The target was a putative quinol monooxygenase from Simiduia: MSATRINRFVAKAGQADALKLFLTELIPYITASPGCESCELLQQESQKTEFFIVEKWHDKAAHQASVAGFPKDKIQSAMALLAEAPQGNYYQRC

The starting binder was an antibody Fv: VH: QVQLQQSGAELVRPGASVTLSCKASGYTFTRLDIHWVKQTPVHGLEWIGTIKPRIDVIAYNQKFKGKAILTAGKSSSTAYMELRSLTSEDSAVYYCTGSYGNLEYWGQGTLVTVSA VL: DVVMTQTPLSLPVSLGDQASISCRSSQSVLDFFGDTQLHWYLQKPGQSPNLLIYKVSNRASGVPDRFSGSGSGTDFTLKISRVEAEDLGVYFCSQSAVYPLTFGGGTKLEIK

Backbone model:
């Protein structure tokens, strides 16, 4: 029923600050989305190009509606900042 | 069950405008993203645009910008598409679809025929 | 625009046959959030299209398990393990990773 979504992003060399800025601006959208319980942006302590977003949702449908509802034109250029394909998975509490 | 009921067939003259409607029931209208899709034998399925009532966002396929105008009445749970300056190339079946995450619902389609 | 190319355009089958439909995208349809936004629709004669498979391999609610989707990168396949009369119609792939949202040209599944 409840869902945890974890996304991993890795910036190109020299693009960590640009990616951080974009992800920081994304957080209010996620947090305001119906069914969002929490949202945290994390940066790896040593590898400054690596980021995670950890999201808690009432259910998967709420997360999927938030993703589908985001204006795609705002994220098309953000793909160019990434050194690796973005990853996203669901997790359940143990 | 979510249902999308579209307005009836239209027979219109070149140069006129027409407004198509899409009424949602069985779900909270503002949670749906409403998409409009054109179908012709020649071009298949073409996305026209999307209106997102929850965040008041409209996105258009650049091909249809200026041709189609998307609006919504939140209190009436109805999405609208105006087609302007009609030509024979606008003759098609027009669908509205409503999506919420991975769930997707289609209206029955509205036939628009542009004839002199 | 992302061009979606389906093959074949027409697929004649006998009932009970396996059917396989290909969809190729002109670029990756992996979105920023880590999902591959490749979907399949069936339009039965006289009806609206209906979602069949979403995000490559997930069956929509009520879709029988004889339908399966697979693929990665730019190459995707829809398979029907045993064609039934109710499966006849036109199949479309689509992508929703980037604007404009685009559809394949369709594959008509019909009886030999």
């Amino acid at each position: 029923m409840s869902a945890t979504r974890i996304n991993r992003f890795v910036a190109k060399a020299g693009q960590a600050d640009a990616l951080k800025l974009f992800l920081t601006e994304l957080i209010p959208y996620i947090t305001a989305s119906p069914g969002c319980e929490s949202c945290e942006l994390l940066q790896q302590e040593s590898q400054k190009t690596e980021f995670f977003i950890v999201e808690k949702w009432h259910d998967k449908a709420a997360h999927q509606a938030s993703v589908a509802g985001f204006p795609k034109d705002k994220i098309q250029s953000a793909m160019a900042l990434l050194a690796e394909a973005p990853q996203g998975n669901y997790y359940q509490r143990c | 069950q979510v249902q999308l009921q579209q307005s009836g067939a239209e027979l219109v003259r070149p140069g006129a405008s027409v407004t198509l409607s899409c009424k949602a029931s069985g779900y909270t209208f503002t949670r749906l993203d409403i998409h409009w899709v054109k179908q012709t034998p020649v071009h298949g399925l073409e996305w026209i645009g999307t209106i997102k009532p929850r965040i008041d966002v409209i996105a258009y396929n650049q091909k249809f910008k200026g041709k189609a105008i998307l609006t919504a009445g939140k209190s009436s749970s109805t999405a609208y598409m105006e087609l302007r300056s009609l030509t024979s190339e606008d003759s098609a079946v027009y669908y509205c679809t409503g999506s919420y995450g991975n769930l997707e619902y289609w209206g029955q389609g509205t036939l628009v025929t542009v004839s002199a | 625009d992302v061009v979606m190319t389906q093959t074949p355009l027409s697929l004649p089958v006998s009932l009970g046959d396996q059917a396989s439909i290909s969809c190729r995208s002109s670029q990756s349809v992996l979105d920023f959030f880590g999902d591959t936004q490749l979907h399949w629709y069936l339009q039965k004669p006289g009806q609206s299209p209906n979602l069949l498979i979403y995000k490559v391999s997930n069956r929509a609610s009520g879709v029988p398990d004889r339908f399966s989707g697979s693929g990665s990168g730019t190459d995707f396949t829809l398979k029907i393990s045993r064609v039934e009369a109710e499966d006849l119609g036109v199949y479309f792939c689509s992508q929703s990773a980037v604007y404009p949202l685009t559809f394949g040209g369709g594959t008509k599944l019909e009886i030999k």

The site was largely helical. Light-chain Phe32 and Phe33 sat among hydrophobic target residues, including Phe9, Leu23, Leu26 and Ile75. Light-chain CDR3 gathered around target Lys72, while heavy-chain CDR2 lay against target Pro34, Gly69 and Pro71. Numbering runs sequentially along each chain, without an antibody scheme. All structures and binding effects were computed rather than measured, and may be mistaken. Each design was compared with its parent, the best design up to that point.

The first design carried light-chain A97G, at a CDR3 alanine that only grazed target Lys72. The predicted effect on affinity was strongly detrimental. No reliable pose emerged, so there were no new contacts to read. Glycine frees the backbone and may have loosened the loop.

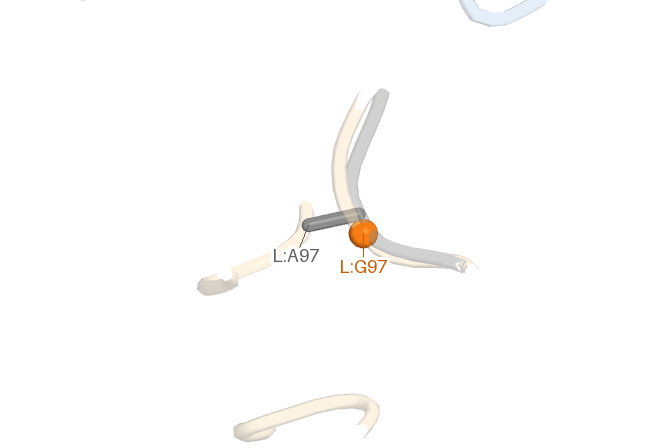
Light-chain A97G overlaid on the parent's pose, with the old side chain gray and the new orange; target residues, blue elsewhere, are too distant to appear. Here and below, any dashes link polar atoms that lie close in one sampled model; a bond that most other predictions lack is treated as absent in the text.

Light-chain Y99F removed the hydroxyl from a CDR3 tyrosine resting against target Lys72. This binder was predicted to fall far short of the parent. It could not be placed on the target with confidence, suggesting that the hydroxyl mattered, although the parent's contacts did not show why.

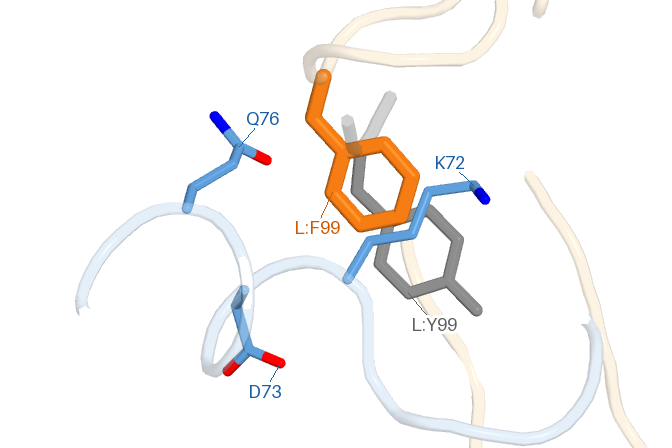
Light-chain Y99F with target Lys72, Asp73 and Gln76.

Light-chain S96D replaced a CDR3 serine whose backbone hydrogen-bonded to target Lys72. After this swap, the computed affinity was higher, and the design became the parent. The backbone bond remained, and heavy-chain Ile55 gained contact with target Tyr29. A negative charge may have suited the nearby lysine, though no salt bridge appeared.

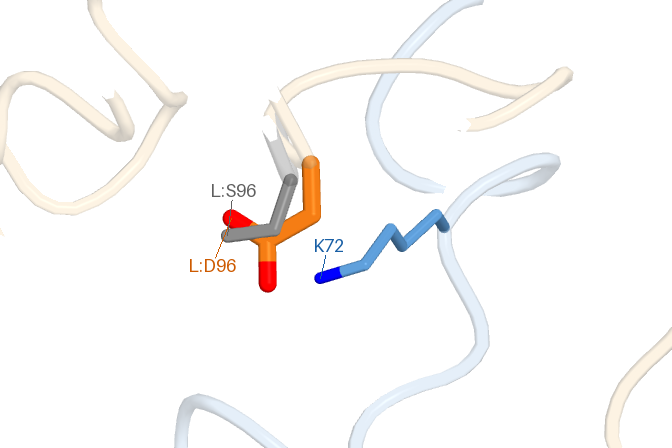
Light-chain S96D with target Lys72.

Heavy-chain K52L changed a CDR2 lysine that lay on target Gly69 and hydrogen-bonded to the backbone of Ala68 and Gly69. The upshot was better predicted binding, and the swap was kept. Leucine gave up those bonds but covered target Gly69 and Pro71. Heavy-chain Arg54 also gained contacts with target Tyr29 and Ser33, including a bond to the Tyr29 backbone. Nonpolar packing probably served this patch better than a charge that is costly to take out of water.

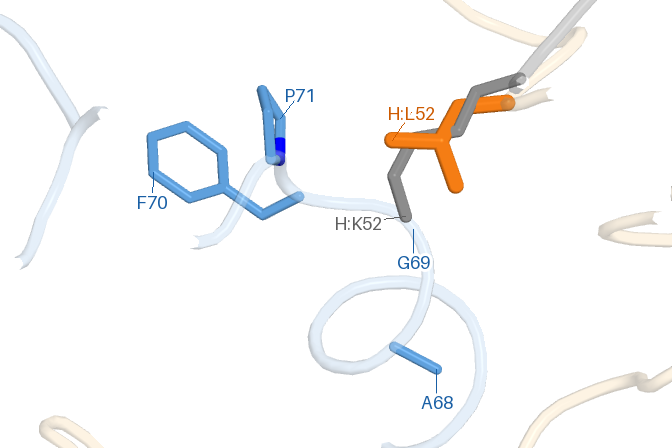
Heavy-chain K52L with target Ala68, Gly69, Phe70 and Pro71.

Heavy-chain D33V replaced a CDR1 aspartate that brushed target Ala68 and Gly69. The modelled effect on affinity was very harmful. The binder adopted a different pose, with valine against target Asp73. Despite its faint contacts, the aspartate may have helped set the binder's orientation.

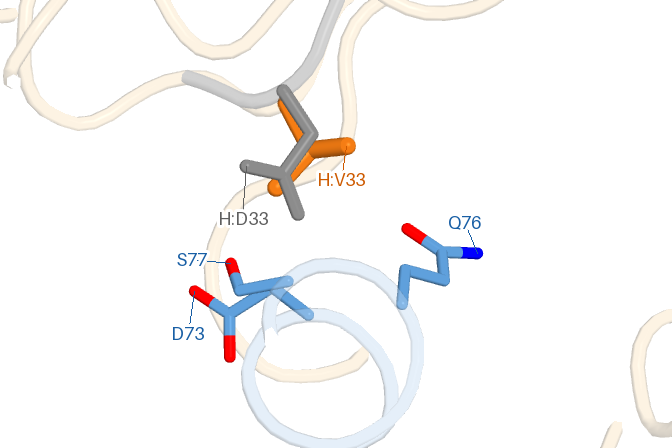
Heavy-chain D33V with target Asp73, Gln76 and Ser77, the parent overlaid on the variant's pose.

Light-chain Y99A removed the whole ring that leaned on target Lys72. The resulting binder was expected to underperform the parent by a wide margin. Alanine only skimmed target Gln76, while heavy-chain Leu52 lost target Pro71 and heavy-chain Arg54 lost target Tyr29. The tyrosine therefore seemed to steady the interface well beyond its own contacts.

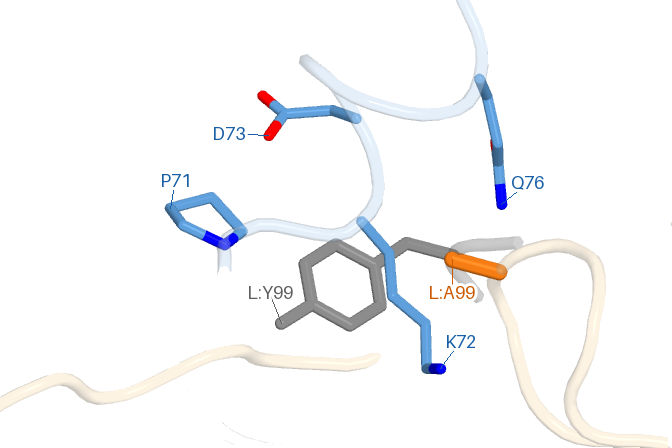
Light-chain Y99A with target Pro71, Lys72, Asp73 and Gln76.

Heavy-chain P53L altered a CDR2 proline with no lasting target contact. After the swap, predicted affinity rose, and this design became the parent. Leucine made no consistent contact either, but heavy-chain Val57 now met target Pro71. Heavy-chain Arg54 lost its bond to the target Tyr29 backbone, and heavy-chain Tyr100 lost target Ala61. The benefit was probably indirect, with the loop settling differently once free of proline's constraint.

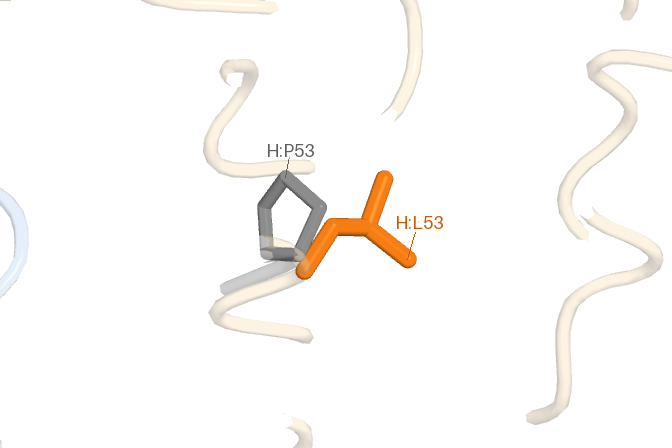
Heavy-chain P53L, with no target residue near enough to draw.

Light-chain D31N neutralized a CDR1 aspartate that lightly touched target Val67, Met79 and Pro86. This variant was predicted to bind far worse, and it gave no dependable pose. Such slight contacts did not explain the loss; perhaps the carboxylate organized the loop bearing the two phenylalanines.

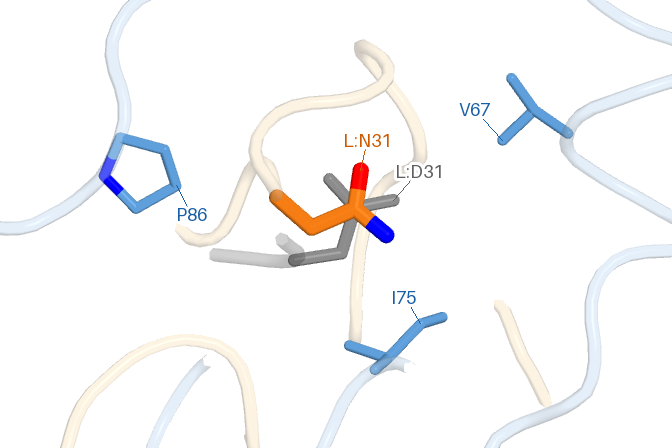
Light-chain D31N with target Val67, Ile75 and Pro86.

Light-chain F32Y added a hydroxyl to the CDR1 ring enclosed by target Phe9, Phe22, Leu23, Ile75, Ala78, Met79 and Leu82. The computed effect on affinity was severely detrimental. No convincing complex formed, likely because this greasy pocket offered a hydroxyl little room and no good partner.

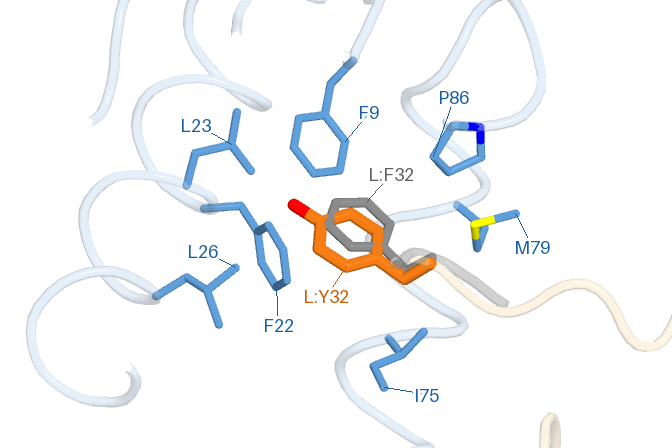
Light-chain F32Y with target Phe9, Phe22, Leu23, Leu26, Ile75, Met79 and Pro86.

Light-chain Y99N put a small amide in place of the tyrosine, which by now touched both target Lys72 and Asp73. This binder was predicted to underperform the parent. Asparagine kept the Lys72 contact and hydrogen-bonded to Asp73. A polar group apparently made up for only part of what tyrosine supplied.

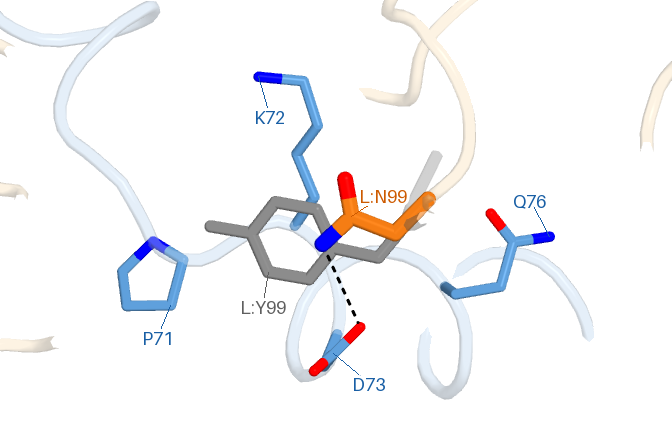
Light-chain Y99N with target Pro71, Lys72, Asp73 and Gln76.

Light-chain F32H exchanged the phenylalanine in the target pocket around Phe9, Leu23 and Ile75 for another aromatic residue. After this swap, modelled affinity was much lower, and the pose was uncertain. Histidine is smaller than phenylalanine and tyrosine larger, so added polarity was the likeliest shared fault.

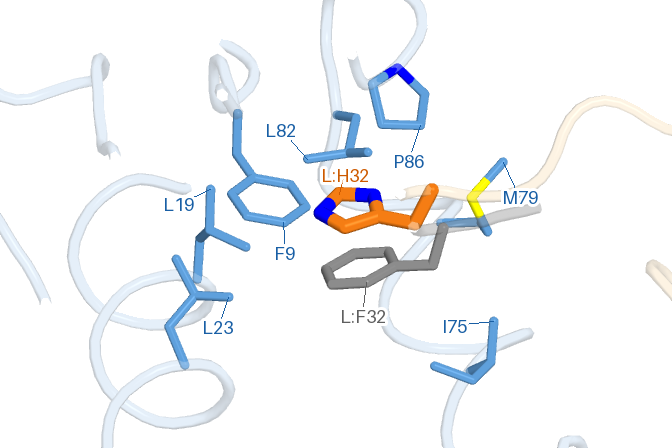
Light-chain F32H overlaid on the parent's pose, with target Phe9, Leu19, Leu23, Ile75, Met79, Leu82 and Pro86.

Heavy-chain V57E placed a charge where the CDR2 valine touched target Pro71. On balance, the variant was expected to bind about as well as the parent, and it was not carried forward. Glutamate traded the proline contact for a salt bridge with target Lys74, apparently an even exchange.

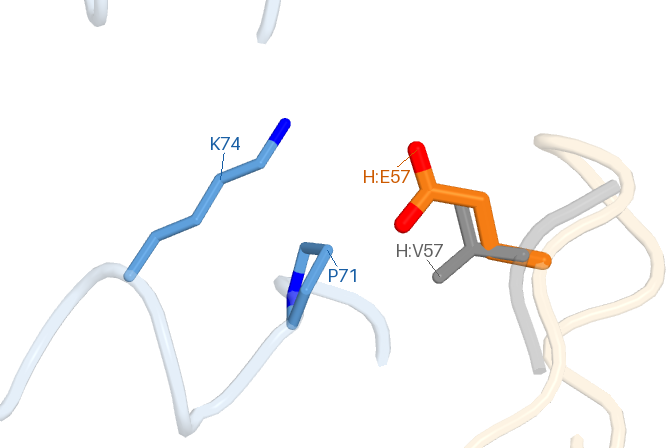
Heavy-chain V57E with target Pro71 and Lys74.

Light-chain L30G removed a CDR1 side chain that lay across target Ala85 and Pro86. The predicted effect on affinity was unfavorable. Glycine lost both contacts and merely grazed target Met79. Reduced hydrophobic contact and a more flexible loop could both have contributed.

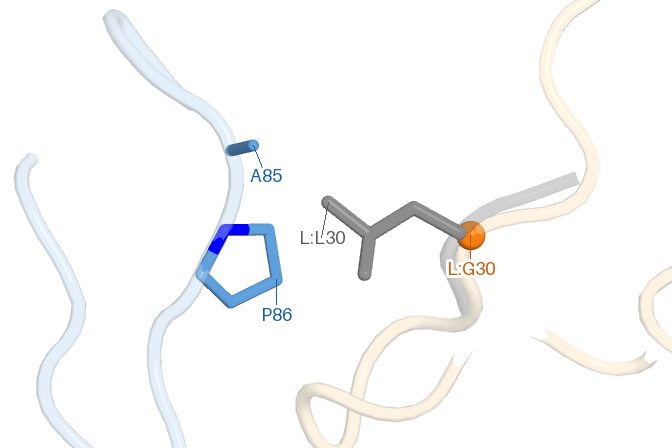
Light-chain L30G with target Ala85 and Pro86.

Light-chain Y99F was then tried in the current parent, where the tyrosine contacted target Lys72 and Asp73. This binder trailed the parent badly in the predictions, again without a trustworthy pose. The same result in two backgrounds strengthened the inference that the ring alone was insufficient.

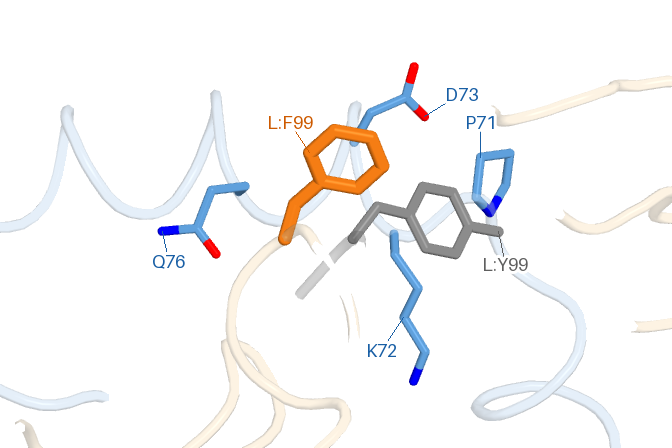
Light-chain Y99F with target Pro71, Lys72, Asp73 and Gln76.

Heavy-chain R54Y replaced a CDR2 arginine that hydrogen-bonded to target Tyr29 and Ser33 and rested against both, as well as Pro34. After the swap, expected affinity was far lower. Tyrosine kept Pro34 and bonded to the backbone of target Ala32, but lost Tyr29 and Ser33, and heavy-chain Val57 left target Pro71. A rigid ring probably could not reproduce arginine's flexible reach and multiple hydrogen-bond donors.

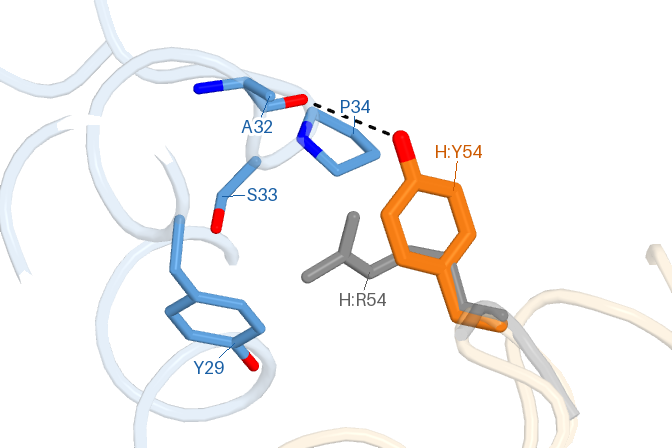
Heavy-chain R54Y with target Tyr29, Ala32, Ser33 and Pro34.

The best design overall, predicted to bind far better than the start, combined light-chain S96D + heavy-chain K52L + heavy-chain P53L: VH: QVQLQQSGAELVRPGASVTLSCKASGYTFTRLDIHWVKQTPVHGLEWIGTILLRIDVIAYNQKFKGKAILTAGKSSSTAYMELRSLTSEDSAVYYCTGSYGNLEYWGQGTLVTVSA VL: DVVMTQTPLSLPVSLGDQASISCRSSQSVLDFFGDTQLHWYLQKPGQSPNLLIYKVSNRASGVPDRFSGSGSGTDFTLKISRVEAEDLGVYFCSQDAVYPLTFGGGTKLEIK

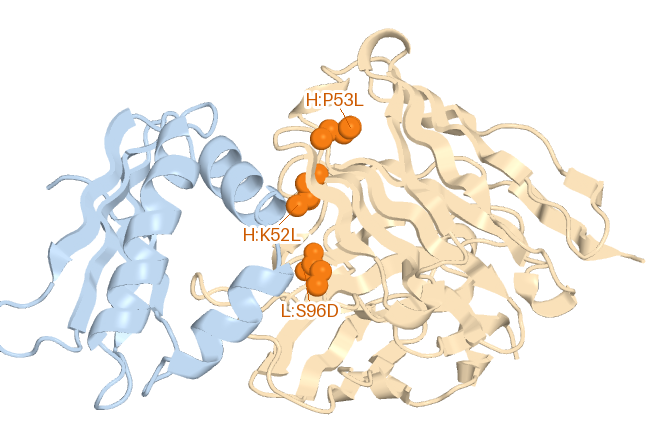
The whole final complex, with the target pale blue, the binder pale orange and the side chains changed from the start as orange spheres.

In the light chain, the predictions favored a nonpolar ring at position 32 to fill the target's hydrophobic pocket, supported by Leu30 and Asp31. Around target Lys72, they favored light-chain Asp96 over serine, and light-chain Tyr99 with both ring and hydroxyl intact. Other contacts persisted but went untested, including light-chain Phe33 against target Leu26, Val67 and Ile75, the salt bridge from light-chain Asp35 to target Arg5, and the hydrogen bond from heavy-chain Asn102 to target Gln64.

In the heavy chain, the predictions favored hydrophobic leucine at 52 over target Gly69 and Pro71, leucine instead of proline at 53, and arginine at 54 for target Tyr29 and Ser33. Position 57 accepted either valine's packing or glutamate's salt bridge. The changes to avoid were polar rings in the pocket, glycine at light-chain 30 or 97, trimming light-chain Tyr99, tyrosine at heavy-chain 54, and neutral replacements for light-chain Asp31 or heavy-chain Asp33, two residues that appeared to matter despite scarcely meeting the target.